Designing a nanobody against a thioredoxin-like protein

A leucine on one of the target's helices offers a greasy patch beside a charged glutamate. The target is a thioredoxin-like fold domain-containing protein from Paenibacillaceae, and the binder is a nanobody. All structures and outcomes here are computed, and none has been tested by experiment.

Target sequence: MLIEVVTAGPGCSICEKALKAVSQVALEYPQIETQELHVVDQFERLQELGIFSAGAILINRKVEFTSLPSLSKLRERVQDLLNT

Starting nanobody: QVQLVESGGGSVQAGGSLRLSCAASGNTSGIYSVGWFRQAPGKEREGVAALGPGFDDPYYADSVKGRFTVSLDNAKNTVYLQMNSLKPEDTALYYCAADVRPPPSGGGTTILKKYWGQGTQVTVSA

Structure prediction before any mutation:
Amino acid sequence: MLIEVVTAGPGCSICEKALKAVSQVALEYPQIETQELHVVDQFERLQELGIFSAGAILINRKVEFTSLPSLSKLRERVQDLLNT
Amino acid sequence: QVQLVESGGGSVQAGGSLRLSCAASGNTSGIYSVGWFRQAPGKEREGVAALGPGFDDPYYADSVKGRFTVSLDNAKNTVYLQMNSLKPEDTALYYCAADVRPPPSGGGTTILKKYWGQGTQVTVSA
């Protein structure tokens, strides 16, 4: 499972909160891979996906959250996707 | 490059205690989070306990909460798992893992790499 966090770069507090939440869930499941998508260099891909906010979360290359979820909501969605 | 080495595994009777150690070496400055996983025979590897980013808010699986404690010795680059009130169902190969976040670069993607230790066996007899 790949989880991607959209980042606007250094100083983006919402991006860091999103990565922190994702990293916590990645410590619960060994199959989770995590990466950051830098908004400037990934603009065309993000535009095609309809993503216009930093801190968005993609799971298996699909948009799952466009705003920061609670840790429990993120965990619940990850658990649901791992069971399919 | 990060190397993780577990130690402290062994055999113990139910109700006993063990302390596992995970020594980190190499380029450890990028370690973003660290944790313990386990795999029992015929089961999938599962998360047990972890220290997320900032190392100040530990996670525990429900099956070990209140019995296991994860801690960090920054001076030794070593993570510990204190296991108390051990049960036969805790029998597994225990792995240390770390997610490493590299410094920001000019690239479009930053990959957090997960490093694994070789594991240490814990056996709990009834």

Numbering runs sequentially along each chain, without an antibody numbering scheme. That leucine is target Leu27, and the binder's Ser33, Phe37 and Ala50 start out against it. The binder's third variable loop, CDR3, pairs backbone to backbone with the target strand carrying Thr34, Glu36 and His38. Each candidate adds mutations to the working design, the best binder so far, and is compared with it.

Candidate 1. What happens on changing proline 102 to phenylalanine, threonine 109 to asparagine and threonine 110 to serine, all in CDR3? Result: predicted binding is greatly reduced. The model finds no reliable placement for the binder. Thr110 had paired with target Glu36, and serine, which favors strands less, may weaken that pairing, though any of the three could be responsible.

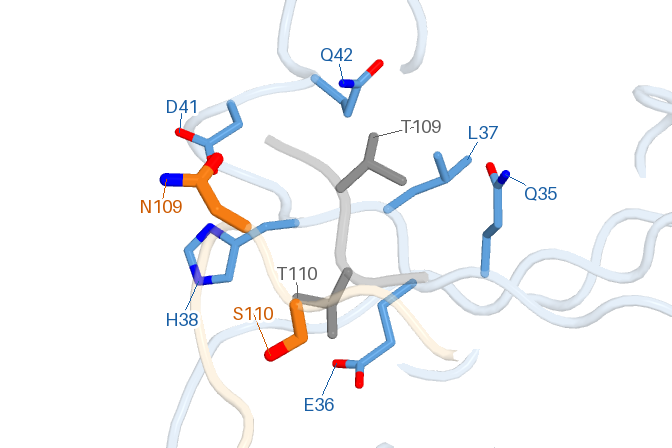
Threonine 110 to serine and threonine 109 to asparagine near target Glu36, Leu37 and His38, with old side chains gray, new ones orange and target residues blue. Each close-up shows one of several predicted models, with close polar atoms joined by dashes; only those that persist from model to model count as bonds in the text.

Candidate 2. How does CDR3 take aspartate 99 to isoleucine and glycine 108 to threonine? Result: predicted binding is improved, and this becomes the working design. Asp99 only grazed the target helix, whereas isoleucine rests on target Ser23, Ala26 and Leu27. Replacing a charge with hydrocarbon plausibly suits this largely nonpolar patch. Position 108 loses its backbone hydrogen bond to target His38, but binder Gly107 gains one.

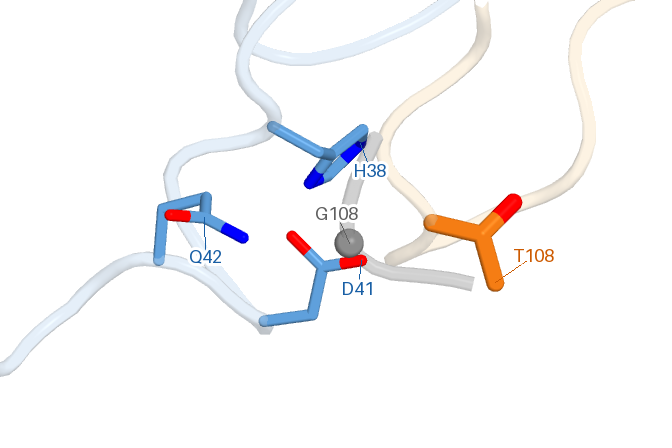
Glycine 108 to threonine near target His38, Asp41 and Gln42.

Candidate 3. What about glycine 52 to serine and proline 58 to lysine in CDR2, with lysine 114 to arginine in CDR3? Result: the candidate comes out ahead in the prediction, and all three carry forward. Ser52 keeps a hydrogen bond to target Gln24 and adds one to the backbone of target Lys20. Like the lysine before it, Arg114 bonds to the target backbone at Ala26, Tyr29 and Ile32, where carbonyls near the helix end should welcome a positive charge. Lys58 makes little contact, and the credit cannot be divided.

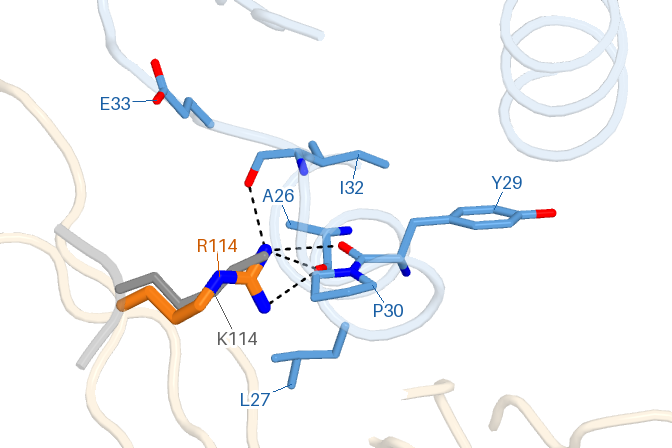
Lysine 114 to arginine near target Ala26, Tyr29, Pro30 and Ile32.

Candidate 4. What follows from leucine 51 to tyrosine in CDR2 and arginine 114 to isoleucine? Result: the binder is far less likely to bind, by the model. No dependable complex emerges. Isoleucine's side chain cannot donate arginine's hydrogen bonds, a likely cost, while Leu51 had only brushed target Gln24.

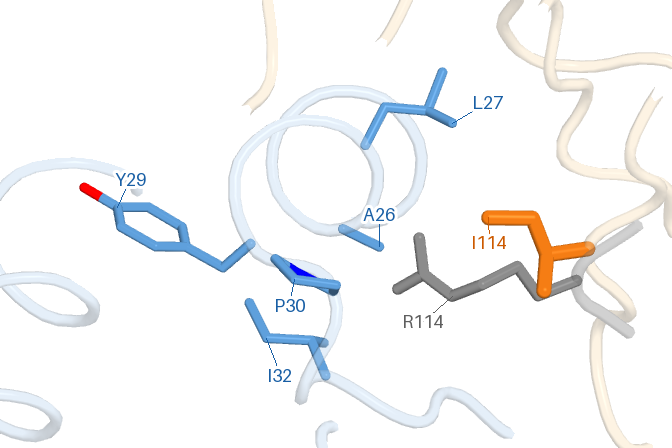
Arginine 114 to isoleucine near target Ala26, Tyr29 and Ile32.

Candidate 5. How do alanine 50 to tyrosine in CDR2 and threonine 110 to valine fare? Result: the pair is predicted to destabilize the complex severely. Val110 preserves the pairing with target Glu36, and Tyr50 reaches target Glu28 as well as Leu27. However, binder Ser52 loses its bond to target Lys20, so the large ring may displace CDR2.

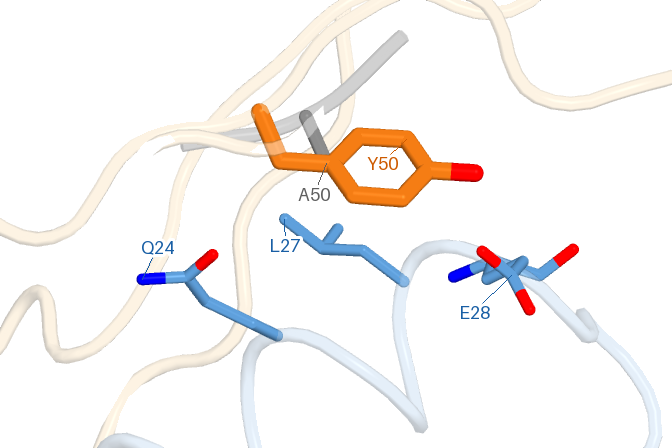
Alanine 50 to tyrosine near target Gln24, Leu27 and Glu28.

Candidate 6. What comes of serine 33 to tyrosine in CDR1 and leucine 112 to glutamine in CDR3? Result: the candidate falls far behind in the prediction. Its position on the target is uncertain. Ser33 had fitted against target Ser23, Gln24 and Leu27, and Leu112 against target Leu19, Thr34 and Gln35. Tyrosine may crowd the first spot, and glutamine may be too polar for the second.

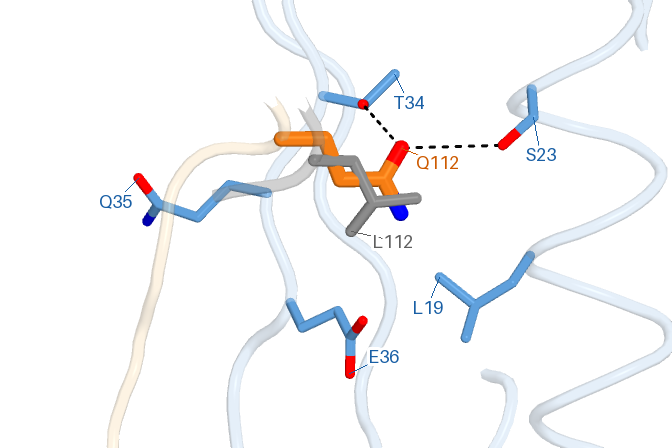
Leucine 112 to glutamine near target Leu19, Thr34 and Gln35.

Candidate 7. And serine 33 to alanine with arginine 114 to aspartate? Result: predicted binding is sharply reduced. Ala33 keeps serine's packing but lacks the hydroxyl that bonded to the backbone of target Ser23. Asp114 has no lasting contact, as expected of a negative charge facing carbonyl oxygens. Binder Phe37 also leaves target Tyr29 and Pro30.

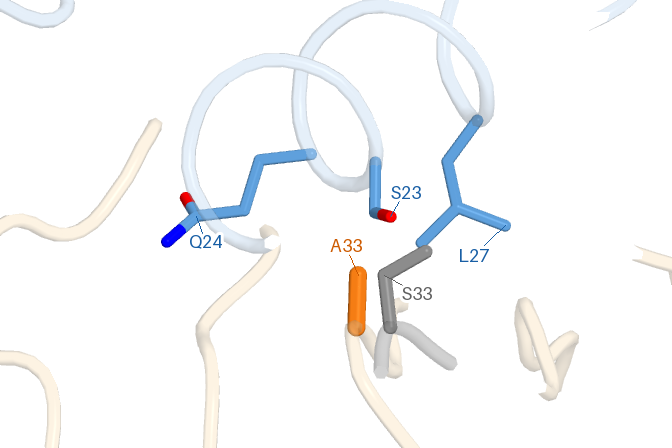
Serine 33 to alanine near target Ser23, Gln24 and Leu27.

Candidate 8. What do tyrosine 32 to arginine and serine 33 to lysine in CDR1 do alongside leucine 112 to phenylalanine? Result: by the model, binding becomes much less likely. No trustworthy pose is found. Tyr32 had hydrogen-bonded to target Glu16 and lain against target Leu19 and Lys20. The new positive charges may be repelled by that lysine, or the longer and bulkier side chains may not fit.

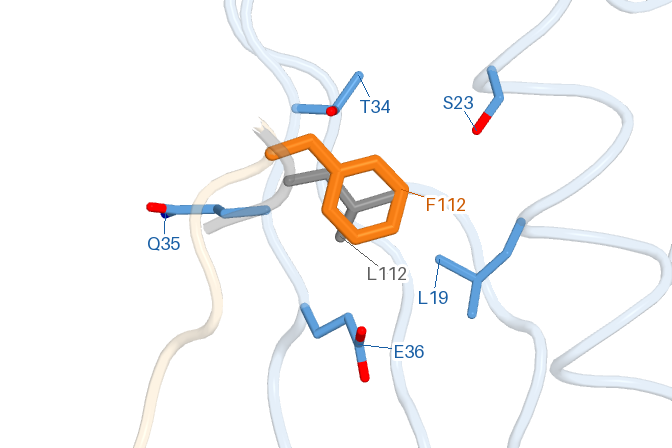
Leucine 112 to phenylalanine near target Leu19, Ser23 and Thr34.

Candidate 9. How does the middle of CDR3 respond to serine 105 to alanine and glycine 107 to leucine? Result: the mutations are predicted to stabilize the complex, and both join the working design. Gly107 had little contact, but leucine settles against target Pro10, a nonpolar ring that Ala105 just skims. Binder Gly106 and Thr109 gain hydrogen bonds to target His38, and binder Thr108 to target Asp41. The leucine may help hold the loop in place.

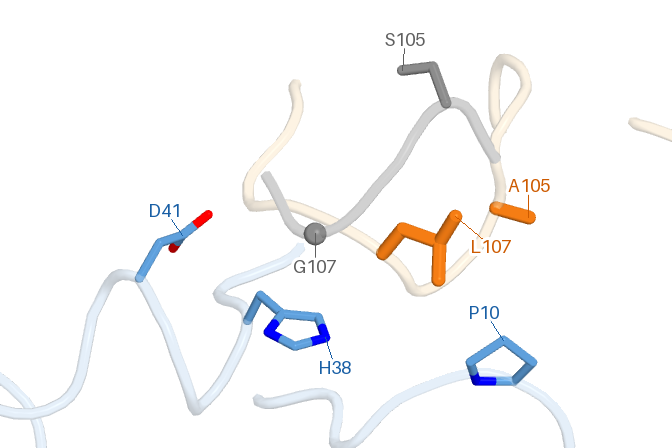
Glycine 107 to leucine and serine 105 to alanine near target Pro10, His38 and Asp41.

Candidate 10. What is the effect of glycine 35 to aspartate in CDR1 and serine 52 to aspartate? Result: predicted binding is heavily reduced. The model cannot place the binder with confidence. Asp35 would probably bury a charge near target Leu27, and Asp52 lacks the donor that serine offered the backbone of target Lys20.

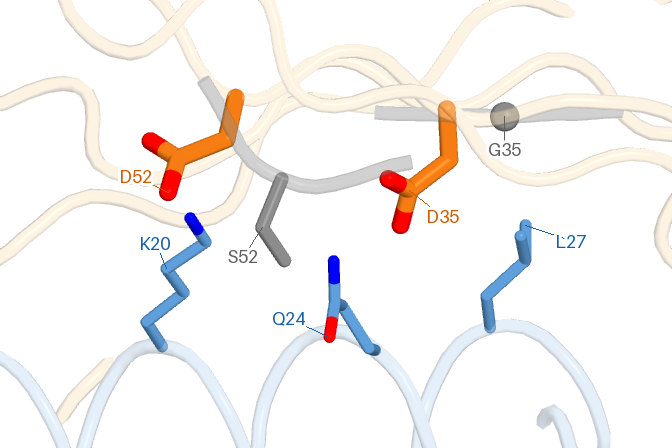
Serine 52 to aspartate and glycine 35 to aspartate near target Lys20, Gln24 and Leu27.

Candidate 11. Where do tyrosine 59 to phenylalanine in CDR2 and alanine 97 to tyrosine in CDR3 lead? Result: the candidate finishes far behind in the prediction. Phe59 still lies on target Glu28, and Tyr97 now presses on target Leu27. Yet backbone bonds are lost from binder position 59 to target Gln24 and from binder Gly47 to target Glu28. Added bulk may be wedging the surfaces apart.

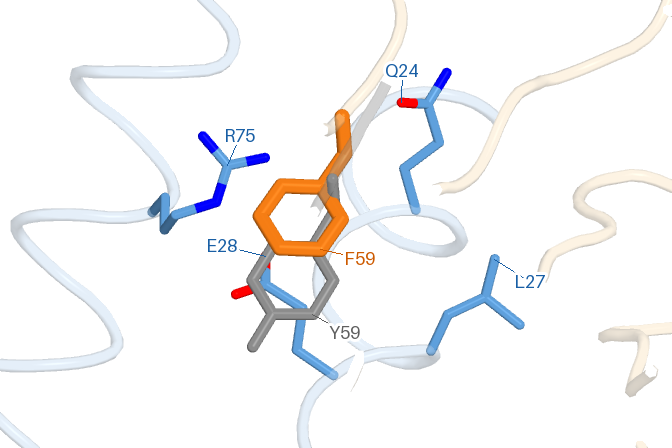
Tyrosine 59 to phenylalanine near target Gln24, Glu28 and Arg75.

Candidate 12. What about tyrosine 59 to arginine with glycine 106 to lysine in CDR3? Result: a large destabilization of the complex is predicted. Arg59 gives up the packing on target Glu28 and sits near target Arg75, where like charges probably repel. Lys106 loses glycine's backbone bond to target His38.

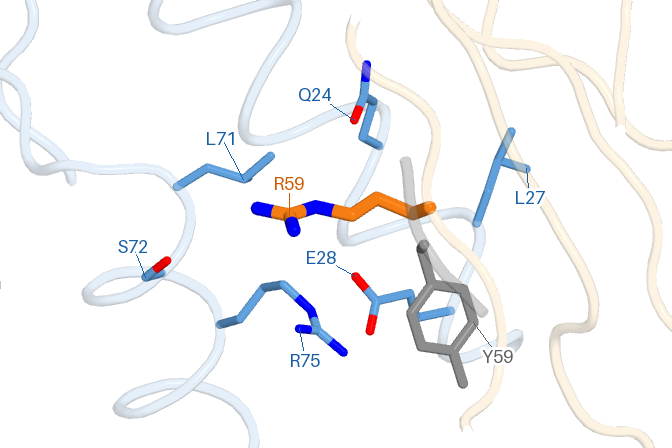
Tyrosine 59 to arginine near target Glu28, Leu71 and Arg75.

Candidate 13. How do serine 33 to threonine, tyrosine 59 to histidine and alanine 105 to tyrosine combine? Result: the model rates binding as far less likely. His59 gains a hydrogen bond to target Arg75, and Tyr105 still only skims target Pro10. Thr33, however, misses serine's bond to target Ser23, and binder Ala50 leaves target Leu27. A gain at the rim apparently cannot offset losses at the center.

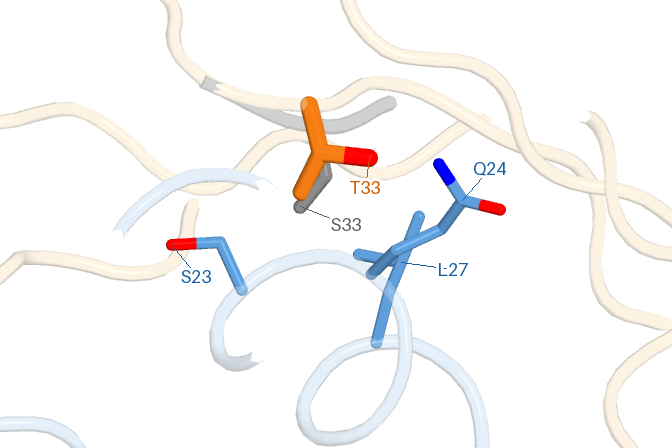
Serine 33 to threonine near target Ser23, Gln24 and Leu27.

Candidate 14. What happens in CDR2 with phenylalanine 55 to tryptophan and lysine 58 to leucine? Result: predicted binding is reduced. Trp55 covers target Lys17, Lys20 and Ala21 just as phenylalanine did, and position 58 stays marginal. Binder Thr109 loses a hydrogen bond to target Asp41, but the contacts offer no clear explanation.

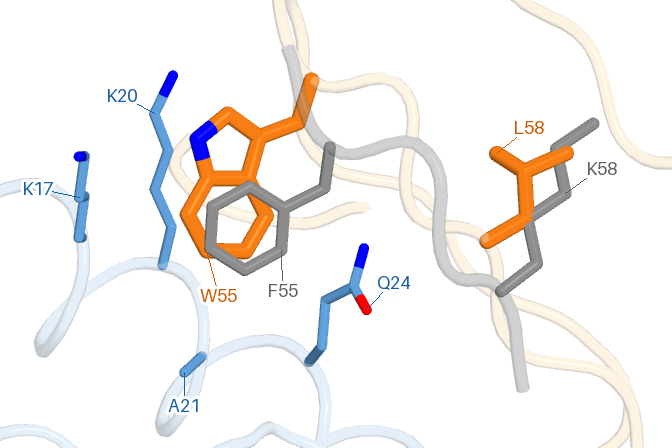
Phenylalanine 55 to tryptophan and lysine 58 to leucine near target Lys17, Lys20, Ala21 and Gln24.

Candidate 15. How does serine 33 to threonine fare with threonine 110 to leucine and leucine 112 to threonine? Result: this candidate trails by a wide margin in the prediction. No convincing pose appears. Both CDR3 mutations alter residues paired with the target strand, and the shorter Thr112 may fail to cover target Leu19. Thr33 could also contribute.

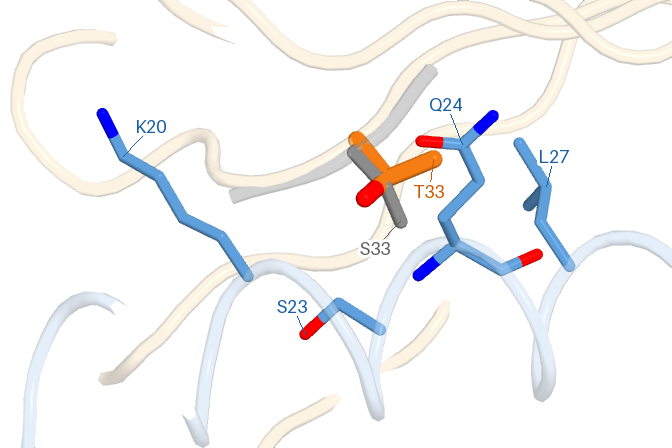
Serine 33 to threonine near target Lys20, Ser23, Gln24 and Leu27.

Candidate 16. What do leucine 51 to isoleucine and lysine 58 to histidine do to CDR2? Result: the binder is less likely to bind, by the model. Both positions only graze target Gln24, before and after. The effect may be indirect, since binder Ser33 loses its packing on that glutamine and binder Ser52 its bond to target Lys20.

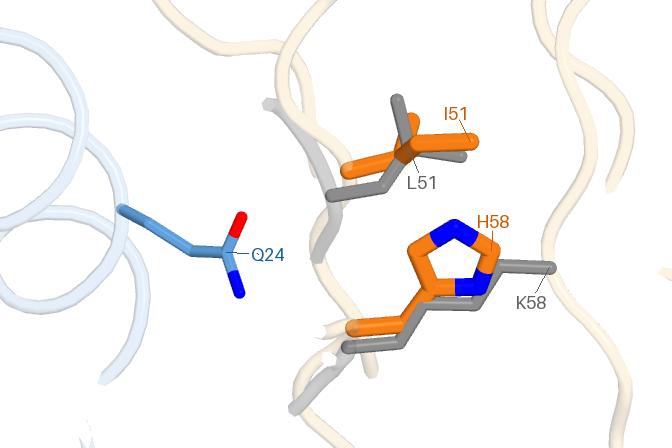
Lysine 58 to histidine and leucine 51 to isoleucine near target Gln24.

Candidate 17. What follows from serine 52 to aspartate, threonine 109 to asparagine and arginine 114 to aspartate? Result: predicted binding is greatly reduced. The binder has no reliable pose. Both aspartates replace donors to the target backbone, a probable cost, and Thr109 had been bonded to target His38 and Asp41.

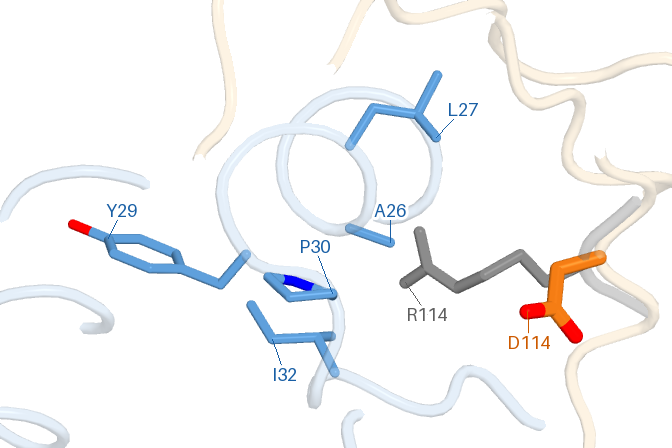
Arginine 114 to aspartate, laid onto the earlier design's pose, near target Ala26, Tyr29 and Ile32.

Candidate 18. What comes of serine 33 to leucine with arginine 114 to lysine? Result: the pair is predicted to destabilize the complex strongly. Lys114 still bonds to the target backbone, as it did in earlier working designs, so suspicion falls mainly on Leu33. It loses the bond to target Ser23 and the contact with target Leu27, while binder Gly47 unpairs from target Glu28.

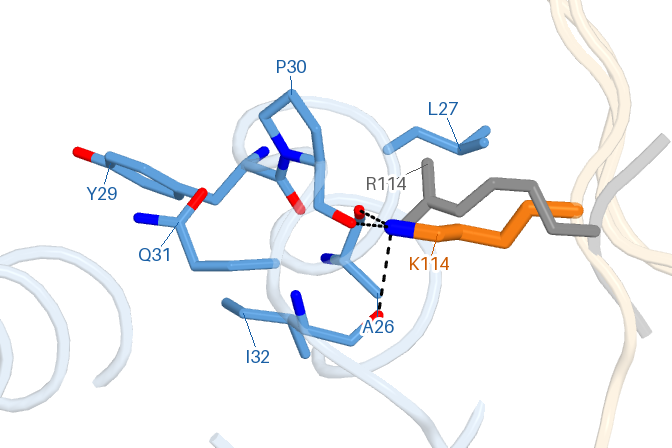
Arginine 114 to lysine near target Ala26, Tyr29, Pro30 and Ile32.

The best design overall is candidate 9, which retains the mutations of candidates 2 and 3. Its interface is confidently modelled, and its predicted binding is much improved over the start.

Final nanobody: QVQLVESGGGSVQAGGSLRLSCAASGNTSGIYSVGWFRQAPGKEREGVAALSPGFDDKYYADSVKGRFTVSLDNAKNTVYLQMNSLKPEDTALYYCAAIVRPPPAGLTTTILKRYWGQGTQVTVSA

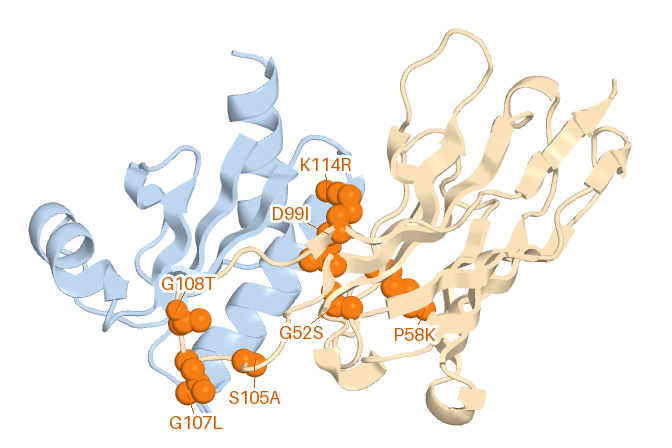
The whole final complex, with the target pale blue, the binder pale orange and side chains that differ from the start as orange spheres.

What does this target want? The predictions favor a close fit around target Leu27, with nonpolar Phe37 and Ile99 beside small residues at binder positions 33, 35, 50 and 97. They favor serines at binder 33 and 52 and a positive donor at 114, all bonding to the target backbone. Aromatic binder residues 32, 55 and 59 cover the helix, and binder Arg101 forms salt bridges with target Glu16 and Glu36. Along the target strand, the preferred CDR3 has Gly106, threonines at 108 to 110 and Leu112, with Leu107 reaching target Pro10.

The predictions argue against bulk crowding target Leu27, aspartate at binder 35, 52 or 114, and positive charge near target Arg75. Because mutations always came in groups, each single-position preference remains an inference.